Side-chain replacements in an antibody Fv directed at ribosomal protein uS15

Target, small ribosomal subunit protein uS15: MSVTKEKIEELTKEFGENENNSGATETQIAIFTERIRNITSHLKQNKKDHSGRRGLVILVSKRRRLLDYLRKNNVDGYKNILEKLKIRK

Starting Fv: VH: QVQLVQSGAEVKKPGASVKVSCKAFGYTLTLFYMHWVRQAPGQGLEWVGWIDPYSGETNYAQKFQGRVTMTRDTSISTAYMELSRLRSDDTAVYYCARSYNYLYAFDIWGQGTMVTVSS VL: DIQMTQSPSSVSASVGDRVTIACRASESIVIFLNWYQQRPGKAPQLLIYAAVLRGSGVPSRFSGSGSGTDFTLTINSLQPEDFATYYCQQGQEFPLTFGGGTKLEIK

Structure prediction before any mutation:
């Protein structure tokens, strides 16, 4: 599901620093996490939405790649983003 | 090479305790959750619980609450599971397995530790 | 607790066959289902996560499908090394739970 324009701007301000790729990476992780949460809630109510399921799989895969990158290249940023976003799945 | 290496097989009497160790190689222990999963002979897999090696926080399946303690020593990259007041139906292979903090899939497993509880 | 039910409990098949294994959750786990292969005497190994994504180094003959409560593991062109027991596991909520397993025997 989509993330509101206002939410994207909020996440960009909070995580979007021009510090190499780390800030951009963290902003992307934050946006993907919001999308994953929105789609997960939607799919619990709309089990026949096959397009939404495919979208969720793609987002989970993309966020995993970004988190893997962050874990390998910036451990402090990785721990910080997990804590700030309350990523538990 | 990423791997988890567990302590050797144990034979215990009912009422005793067992502590199984799980040493991590090739990755930083504190960046992943550590889970414990057991398998009785000829049976399926049963989740026991997890520890976050970073904080020490634990989460145990209700059936083990009060009998299991999960700990870690980050200085030697090792996680532990202790199960007390053993009974014969605790006889199983005990596995440690890691997961990402954001995905509860077990991508690396230890080789297993057989714990036999017999009179 | 979310109960996971696998079927069949065992299956016999020949090399080259296509085999499907079913897994059902007692309530929706959306896409958060994983598949493991366990060869005799060995630890389980991750095959599939998020219902459809292959783990590292997993051959393309293994595929997963499904969402919600009904999931399937498919092995295309069965190989001799695929003789094993297969488990599904939900990663939606604690306690994490496994299906009862499906033993695949090669004729």
């Amino acid at each position: 599901m989509s993330v509101t324009k206002e939410k994207i701007e909020e996440l960009t301000k909070e995580f979007g620093e021009n510090e190499n790729n780390s800030g951009a990476t963290e902003t992307q992780i934050a946006i993907f996490t919001e999308r994953i949460r929105n789609i997960t809630s939607h799919l619990k109510q709309n089990k026949k939405d096959h397009s939404g399921r495919r979208g969720l799989v793609i987002l989970v895969s993309k966020r995993r790649r970004l988190l893997d990158y962050l874990r390998k290249n910036n451990v402090d940023g990785y721990k910080n983003i997990l804590e700030k976003l309350k990523i538990r799945k | 090479q990423v791997q988890l290496v567990q302590s050797g097989a144990e034979v215990k009497k009912p009422g005793a305790s067992v502590k199984v160790s799980c040493k991590a190689f090739g990755y930083t222990l504190t960046l992943f959750y550590m889970h414990w999963v057991r398998q009785a002979p000829g049976q399926g897999l049963e989740w026991v619980g997890w520890i976050d090696p970073y904080s020490g926080e634990t989460n145990y399946a209700q059936k083990f609450q009060g009998r299991v303690t999960m700990t870690r020593d980050t200085s030697i990259s090792t996680a532990y599971m202790e199960l007390s007041r053993l009974r014969s139906d605790d006889t199983a292979v005990y596995y440690c397995a890691r997961s990402y903090n954001y995905l509860y899939a077990f991508d690396i497993w230890g080789q297993g530790t057989m714990v036999t509880v017999s009179s | 607790d979310i109960q996971m039910t696998q079927s069949p409990s065992s299956v016999s098949a020949s090399v080259g066959d296509r085999v499907t294994i079913a897994c059902r959750a007692s309530e929706s786990i959306v896409i958060f289902l994983n598949w493991y292969q366990q060869r005799p005497g060995k630890a389980p190994q991750l095959l599939i996560y998020a219902a459809v994504l292959r783990g590292s180094g997993v051959p393309s003959r293994f595929s997963g499908s499904g969402s919600g409560t009904d999931f399937t593991l498919t092995i295309n062109s069965l190989q001799p090394e695929d003789f094993a027991t297969y488990y599904c596991q939900q990663g939606q909520e604690f306690p994490l739970t496994f299906g009862g397993g499906t033993k695949l025997e090669i004729k």

Binder residues carry the prefix H: (heavy chain) or L: (light chain) and are numbered sequentially along each chain. Target residues have no prefix. All structures and changes in binding were predicted by computation, and none was confirmed by measurement.

The site was a largely helical surface, mixing basic and hydrophobic side chains, together with the C-terminal tail, I87 to K89. In the starting model, the light chain covered L43, K44, R53, L56 and V57, while the first two heavy-chain loops met R71, Y78 and K79. Between these patches, H:Y100 and L:Y49 hydrogen-bonded to R64, and H:Y102 to D68, while H:Y104 reached the backbone of R88. Each design was made from the best so far, called the current lead, and compared with it.

1. Once H:F32L and L:V30T were introduced, the predicted interaction weakened greatly. In the starting Fv, H:F32 lay against R71, and L:V30 against L43 and K44. The replacements removed an aromatic face from beside an arginine and put a hydroxyl into a mostly nonpolar contact. Either could have been costly, but the variant could not be placed reliably on the target.

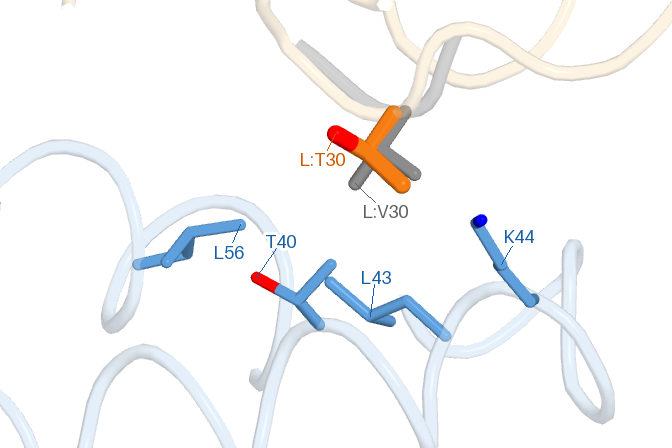
L:V30T laid onto the earlier pose, with the old side chain gray, the new one orange and target residues T40, L43, K44 and L56 blue. Dashes in these pictures mark polar contacts in a single prediction; some don't hold up in repeat predictions, and the text doesn't count them.

2. When H:F32R and L:L53H were introduced, the complex was predicted to be much weaker. No dependable binding geometry emerged. An arginine in place of H:F32 may have been repelled by R71, and the more polar histidine may have been a poor substitute for the leucine that had rested on V57.

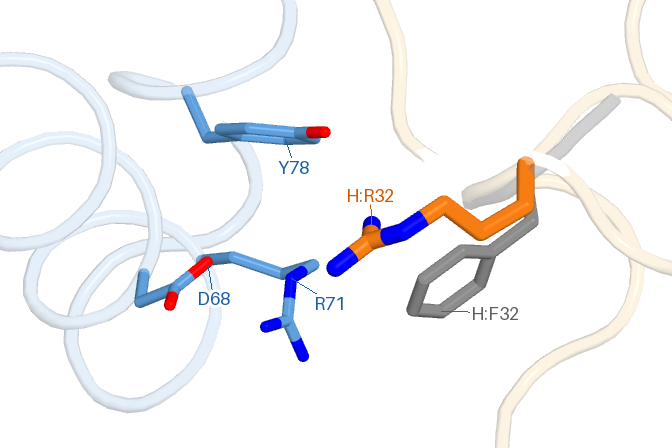
H:F32R laid onto the earlier pose, near D68, R71 and Y78.

3. The design carrying H:Y100W and L:I31M was predicted to associate far less readily than the current lead. Tryptophan lacked the hydroxyl that H:Y100 could offer R64, and methionine put a long, flexible chain where a branched one had fitted against L56 and V57. The new contacts were too uncertain to show which mattered.

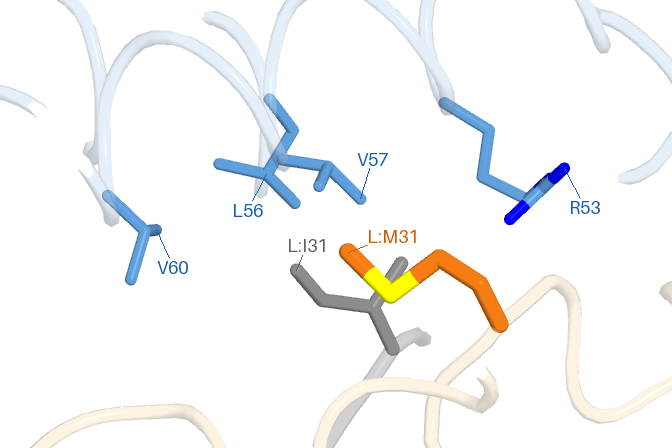
L:I31M beside R53, L56, V57 and V60.

4. Incorporating H:Y54S and H:Y104D raised the predicted affinity, and this design became the current lead. The serine gave up most of the contact with K79. The aspartate exchanged tyrosine's hydrogen bond to the R88 backbone for a salt bridge with R64 and contact with K89. Nearby, H:N101 and H:Y102 settled against R88, and H:Y100 lost its hydrogen bond to R64. A carboxylate plausibly suited these basic surroundings, although the two replacements were not tested separately.

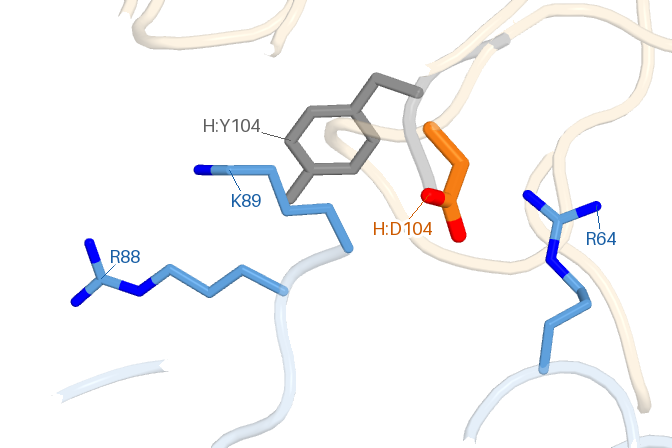
H:Y104D among R64, R88 and K89.

5. Once H:Y100P and H:L103V were introduced, the predicted interaction remained about as strong, and neither was kept. Proline gave up tyrosine's packing against R64 and R71. Valine lost leucine's packing against R88 and K89 but preserved the main-chain hydrogen bond to R88. The salt bridge from H:D104 to R64 also disappeared. New contacts from H:Y102 to R64 and L67, and from H:N101 to L82, may have compensated.

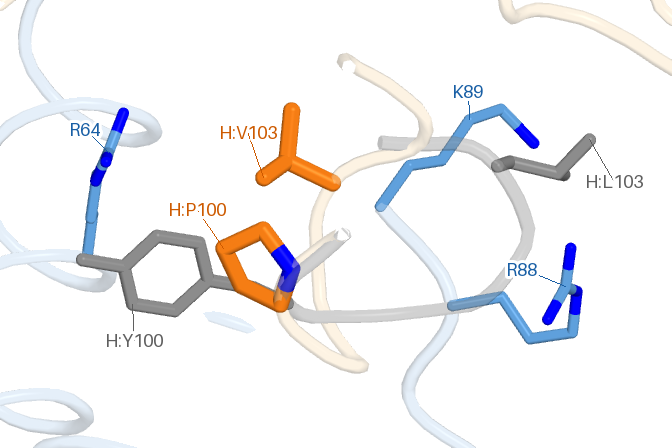
H:L103V and H:Y100P near R64, R88 and K89, with the old binder laid onto the new pose.

6. When L:G91R was introduced, the modelled complex was tighter, and the replacement was carried forward. Glycine had only grazed K89, whereas arginine lay against it and hydrogen-bonded to the R88 backbone. H:N101 and H:Y102 also left R88 for L82, and H:Y102 gained L67. Because a positive side chain helped beside a positive tail, the benefit probably came from reach, backbone bonding or this repacking, despite the charge.

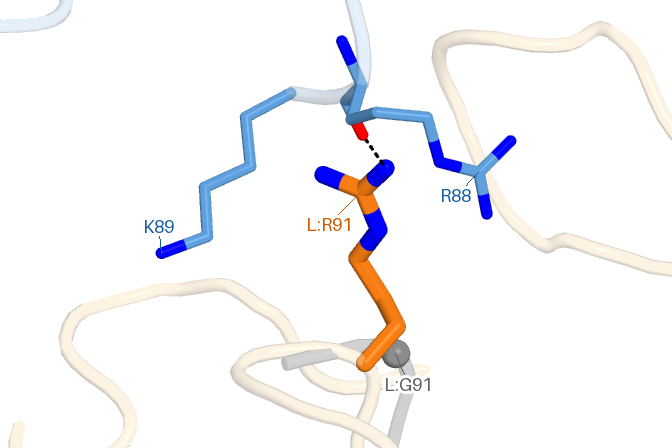
L:G91R beside R88 and K89.

7. The L:F32R design was predicted to bind far less readily than the current lead. The phenylalanine had been in contact with T40 and K89, and without it no trustworthy arrangement of the complex was found. A flat, nonpolar ring can support the hydrocarbon stem of a lysine. Arginine probably sacrificed such packing while adding another positive charge near the tail.

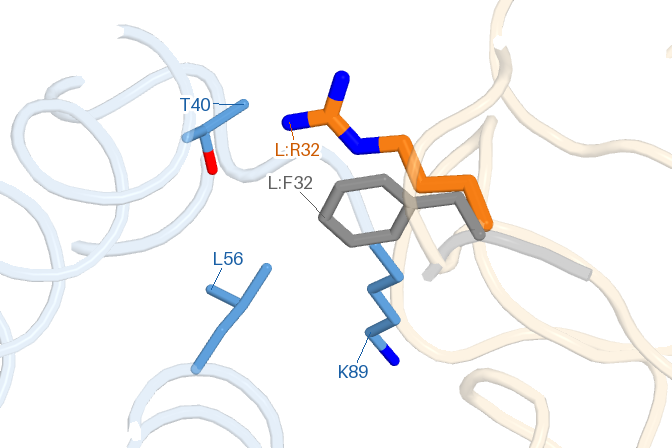
L:F32R near T40, L56 and K89.

8. Incorporating H:Y102F and L:R91S reduced the computed affinity. H:Y102 had hydrogen-bonded to D68 while nestling among R64, L67, L82 and I87. Phenylalanine lay against R88 instead, suggesting that the hydroxyl had helped to locate the ring. The short serine scarcely reached K89 and lost the bond to the R88 backbone, and L:Y49 no longer bonded to R64. Either replacement could have accounted for the decline.

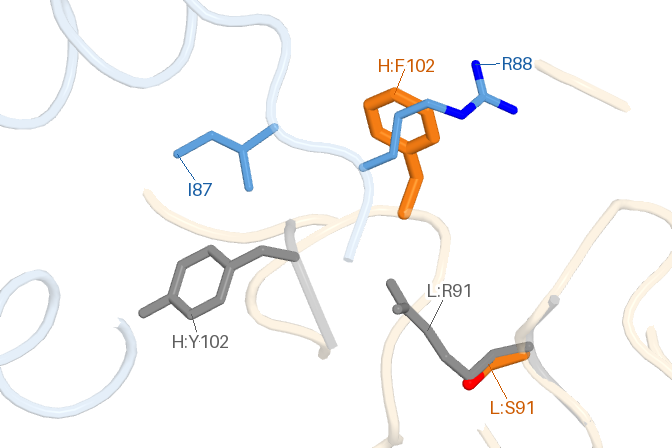
H:Y102F and L:R91S near I87 and R88, with the old binder laid onto the new pose.

9. Once H:W50E and L:R91E were introduced, the predicted interaction strengthened, giving a new current lead. H:W50 had made no lasting contact with the target, but glutamate formed a salt bridge with R88. L:E91 gave up arginine's bond to R88, stayed against K89 and made a backbone hydrogen bond with it. H:Y33 gained a hydrogen bond to R88, and H:N101 a main-chain bond with K89. With H:D104 also paired to R88, the basic tail now had acidic surroundings, a likely reason for the joint gain.

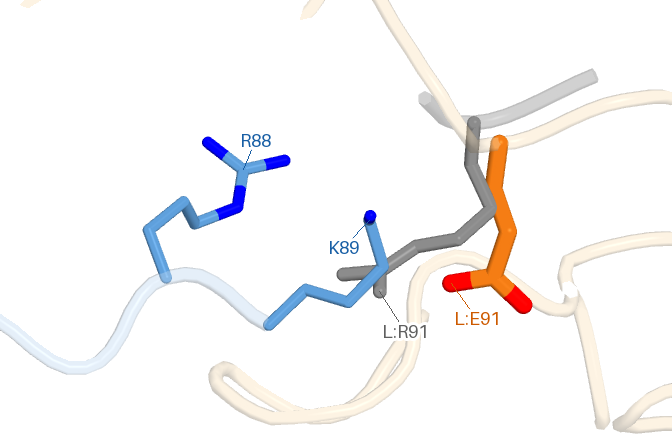
L:R91E beside R88 and K89.

10. When H:L31W and L:F32Y were introduced, the computed binding was weaker. H:L31 had touched R71, V75, Y78 and K79, and the larger tryptophan missed Y78. The tyrosine kept K89 and hydrogen-bonded to T40 but lost phenylalanine's contact with L56. H:Y100 also lost the bond to R64 that it made in the current lead. The added hydrogen bond apparently did not repay these losses.

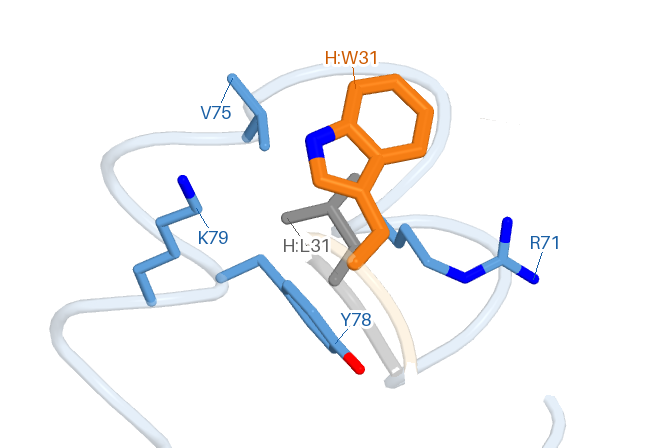
H:L31W against R71, V75, Y78 and K79.

11. The design with H:Y33D and H:N101V was expected to associate much less readily than the current lead. Valine preserved both the L82 contact and the main-chain bond with K89. Aspartate, however, kept neither tyrosine's packing against R88 nor its hydrogen bond, and the salt bridges from H:E50 and H:D104 to R88 vanished too. This pointed to H:Y33D as the likelier cause, and suggested that more negative charge could not substitute for a ring holding the arginine in place.

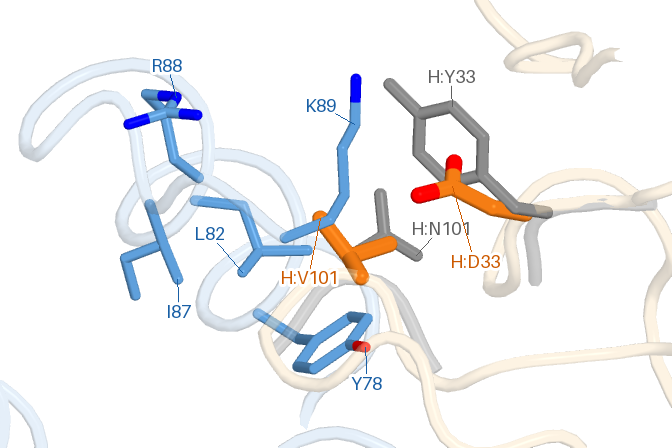
H:N101V and H:Y33D with Y78, L82, I87, R88 and K89.

12. Incorporating H:Y33F and L:V30W sharply lowered the predicted affinity. Phenylalanine still lay against R88 but could not hydrogen-bond to it. Tryptophan met L43 and K44 as valine had, while its neighbours L:I31 and L:F32 lost contact with R53 and K89, respectively, and L:S67 gained a bond to R53. The missing hydroxyl, extra bulk in the light-chain loop, or both may have been responsible.

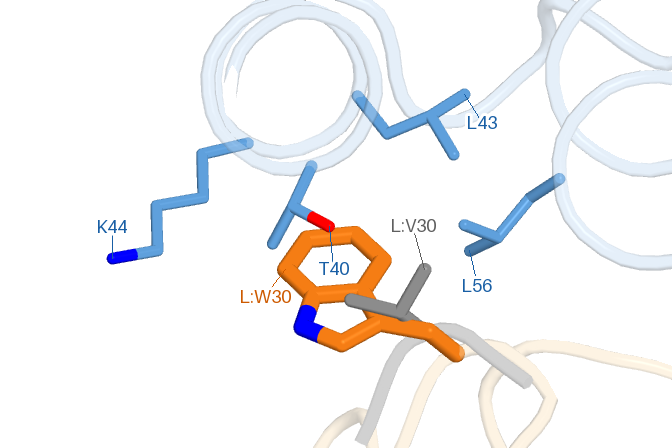
L:V30W beside T40, L43, K44 and L56.

13. Once H:E50T and L:L53T were introduced, the modelled interaction weakened severely. The position of the Fv became uncertain, leaving only the old contacts as a guide. Threonine could not reproduce the salt bridge from H:E50 to R88, and it offered V57 less nonpolar surface than L:L53 had.

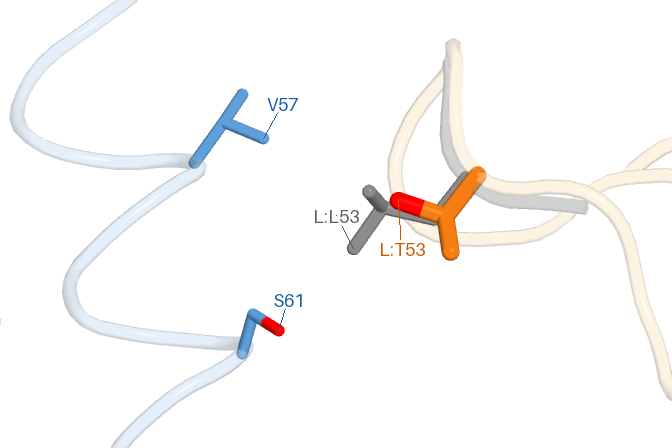
L:L53T laid onto the earlier pose, near V57 and S61.

14. When L:E91G was introduced, predicted binding was essentially no different, and the current lead kept its glutamate. Glycine made no persistent contact, but K89 found other partners in H:T30, H:Y33 and, through a salt bridge, H:D52. These may have offset the losses, which included the hydrogen bond from H:Y33 to R88. L:E91 was thus dispensable here, making H:W50E the likelier source of the gain in design 9.

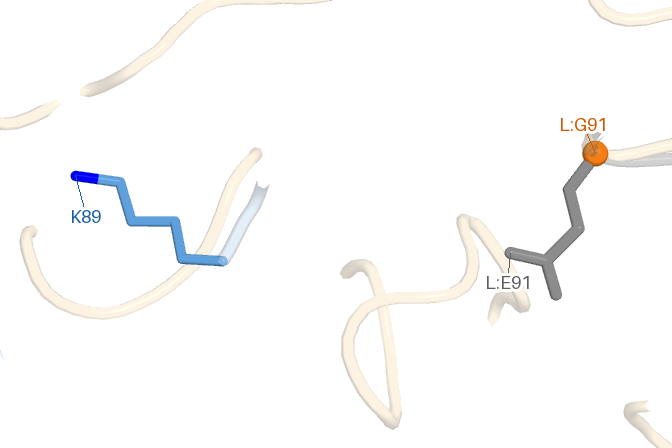
L:E91G beside K89.

15. The design combining H:L31D and L:L53E was predicted to associate far less readily than the current lead. One leucine had covered R71, V75, Y78 and K79, and the other V57. No reliable model of the new contacts was obtained. Carboxylates are costly to bury against nonpolar groups, which probably outweighed any attraction to the basic residues nearby.

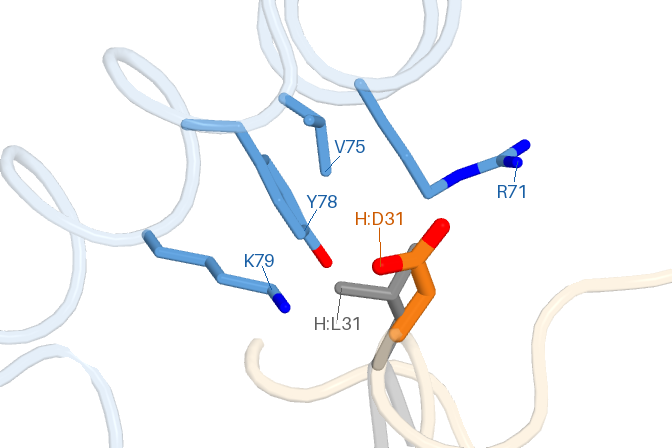
L:L53E's companion replacement, H:L31D, near R71, V75, Y78 and K79.

16. Incorporating H:L31F and H:Y33G greatly reduced the computed affinity. Phenylalanine retained leucine's partners and added a backbone hydrogen bond with Y78, whereas glycine lost tyrosine's hold on R88. The Fv shifted on the target, separating H:E50 from R88, H:Y102 from Y78 and L:F32 from K89. As in design 11, removal of the H:Y33 ring seemed the more damaging change, though it was not isolated.

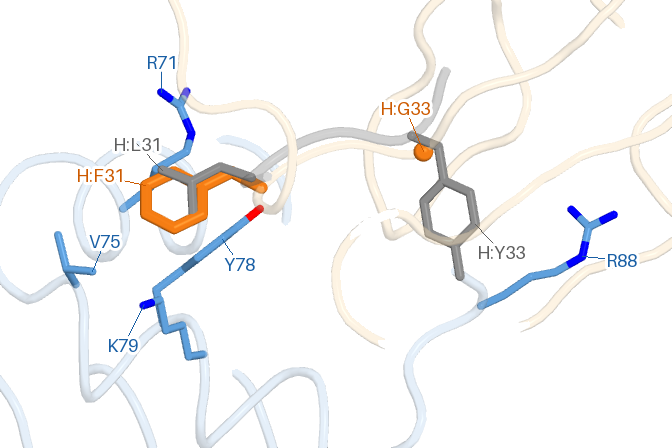
H:L31F and H:Y33G with R71, V75, Y78, K79 and R88.

Design 9 ranked highest in the series. It differed from the start by H:W50E, H:Y54S, H:Y104D and L:G91E, and was predicted to bind far better, with a confidently modelled interface.

Its sequence: VH: QVQLVQSGAEVKKPGASVKVSCKAFGYTLTLFYMHWVRQAPGQGLEWVGEIDPSSGETNYAQKFQGRVTMTRDTSISTAYMELSRLRSDDTAVYYCARSYNYLDAFDIWGQGTMVTVSS VL: DIQMTQSPSSVSASVGDRVTIACRASESIVIFLNWYQQRPGKAPQLLIYAAVLRGSGVPSRFSGSGSGTDFTLTINSLQPEDFATYYCQQEQEFPLTFGGGTKLEIK

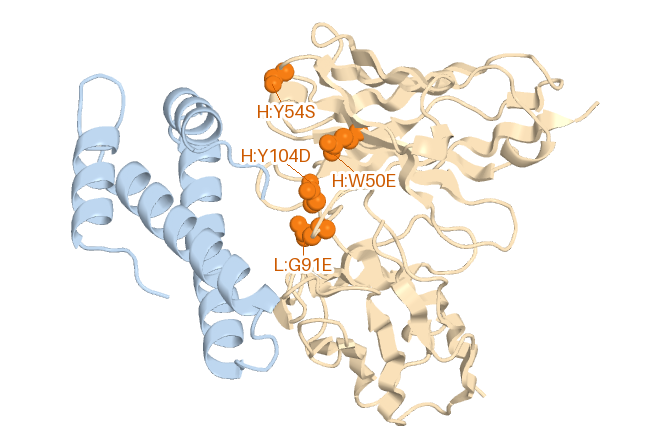
The whole final complex, with the target pale blue, the binder pale orange and the side chains that differ from the start as orange spheres.

The predictions favored a binder that held the target's basic tail with both acids and aromatic rings. H:E50 and H:D104 paired with R88, H:Y33 and L:F94 packed against it, and L:F32 supported K89. On the helices, they favored tyrosines at H:102 and L:49, bonding to D68 and R64, and the H:F32 ring against R71. Moderately sized aliphatic side chains suited the remaining patches: H:L31 on V75 and Y78, L:V30 on L43, and L:I31 and L:L53 around V57. Most of these preferences were inferred from paired replacements or from contacts alone.

Positions H:100, H:103 and L:91 tolerated some change. The changes to avoid, as far as the predictions showed, were removing the ring at H:33, placing arginine at position 32 of either chain, and putting polar, charged or much bulkier groups on the aliphatic contacts. Negative charge was favored where it could pair with the tail without displacing useful packing.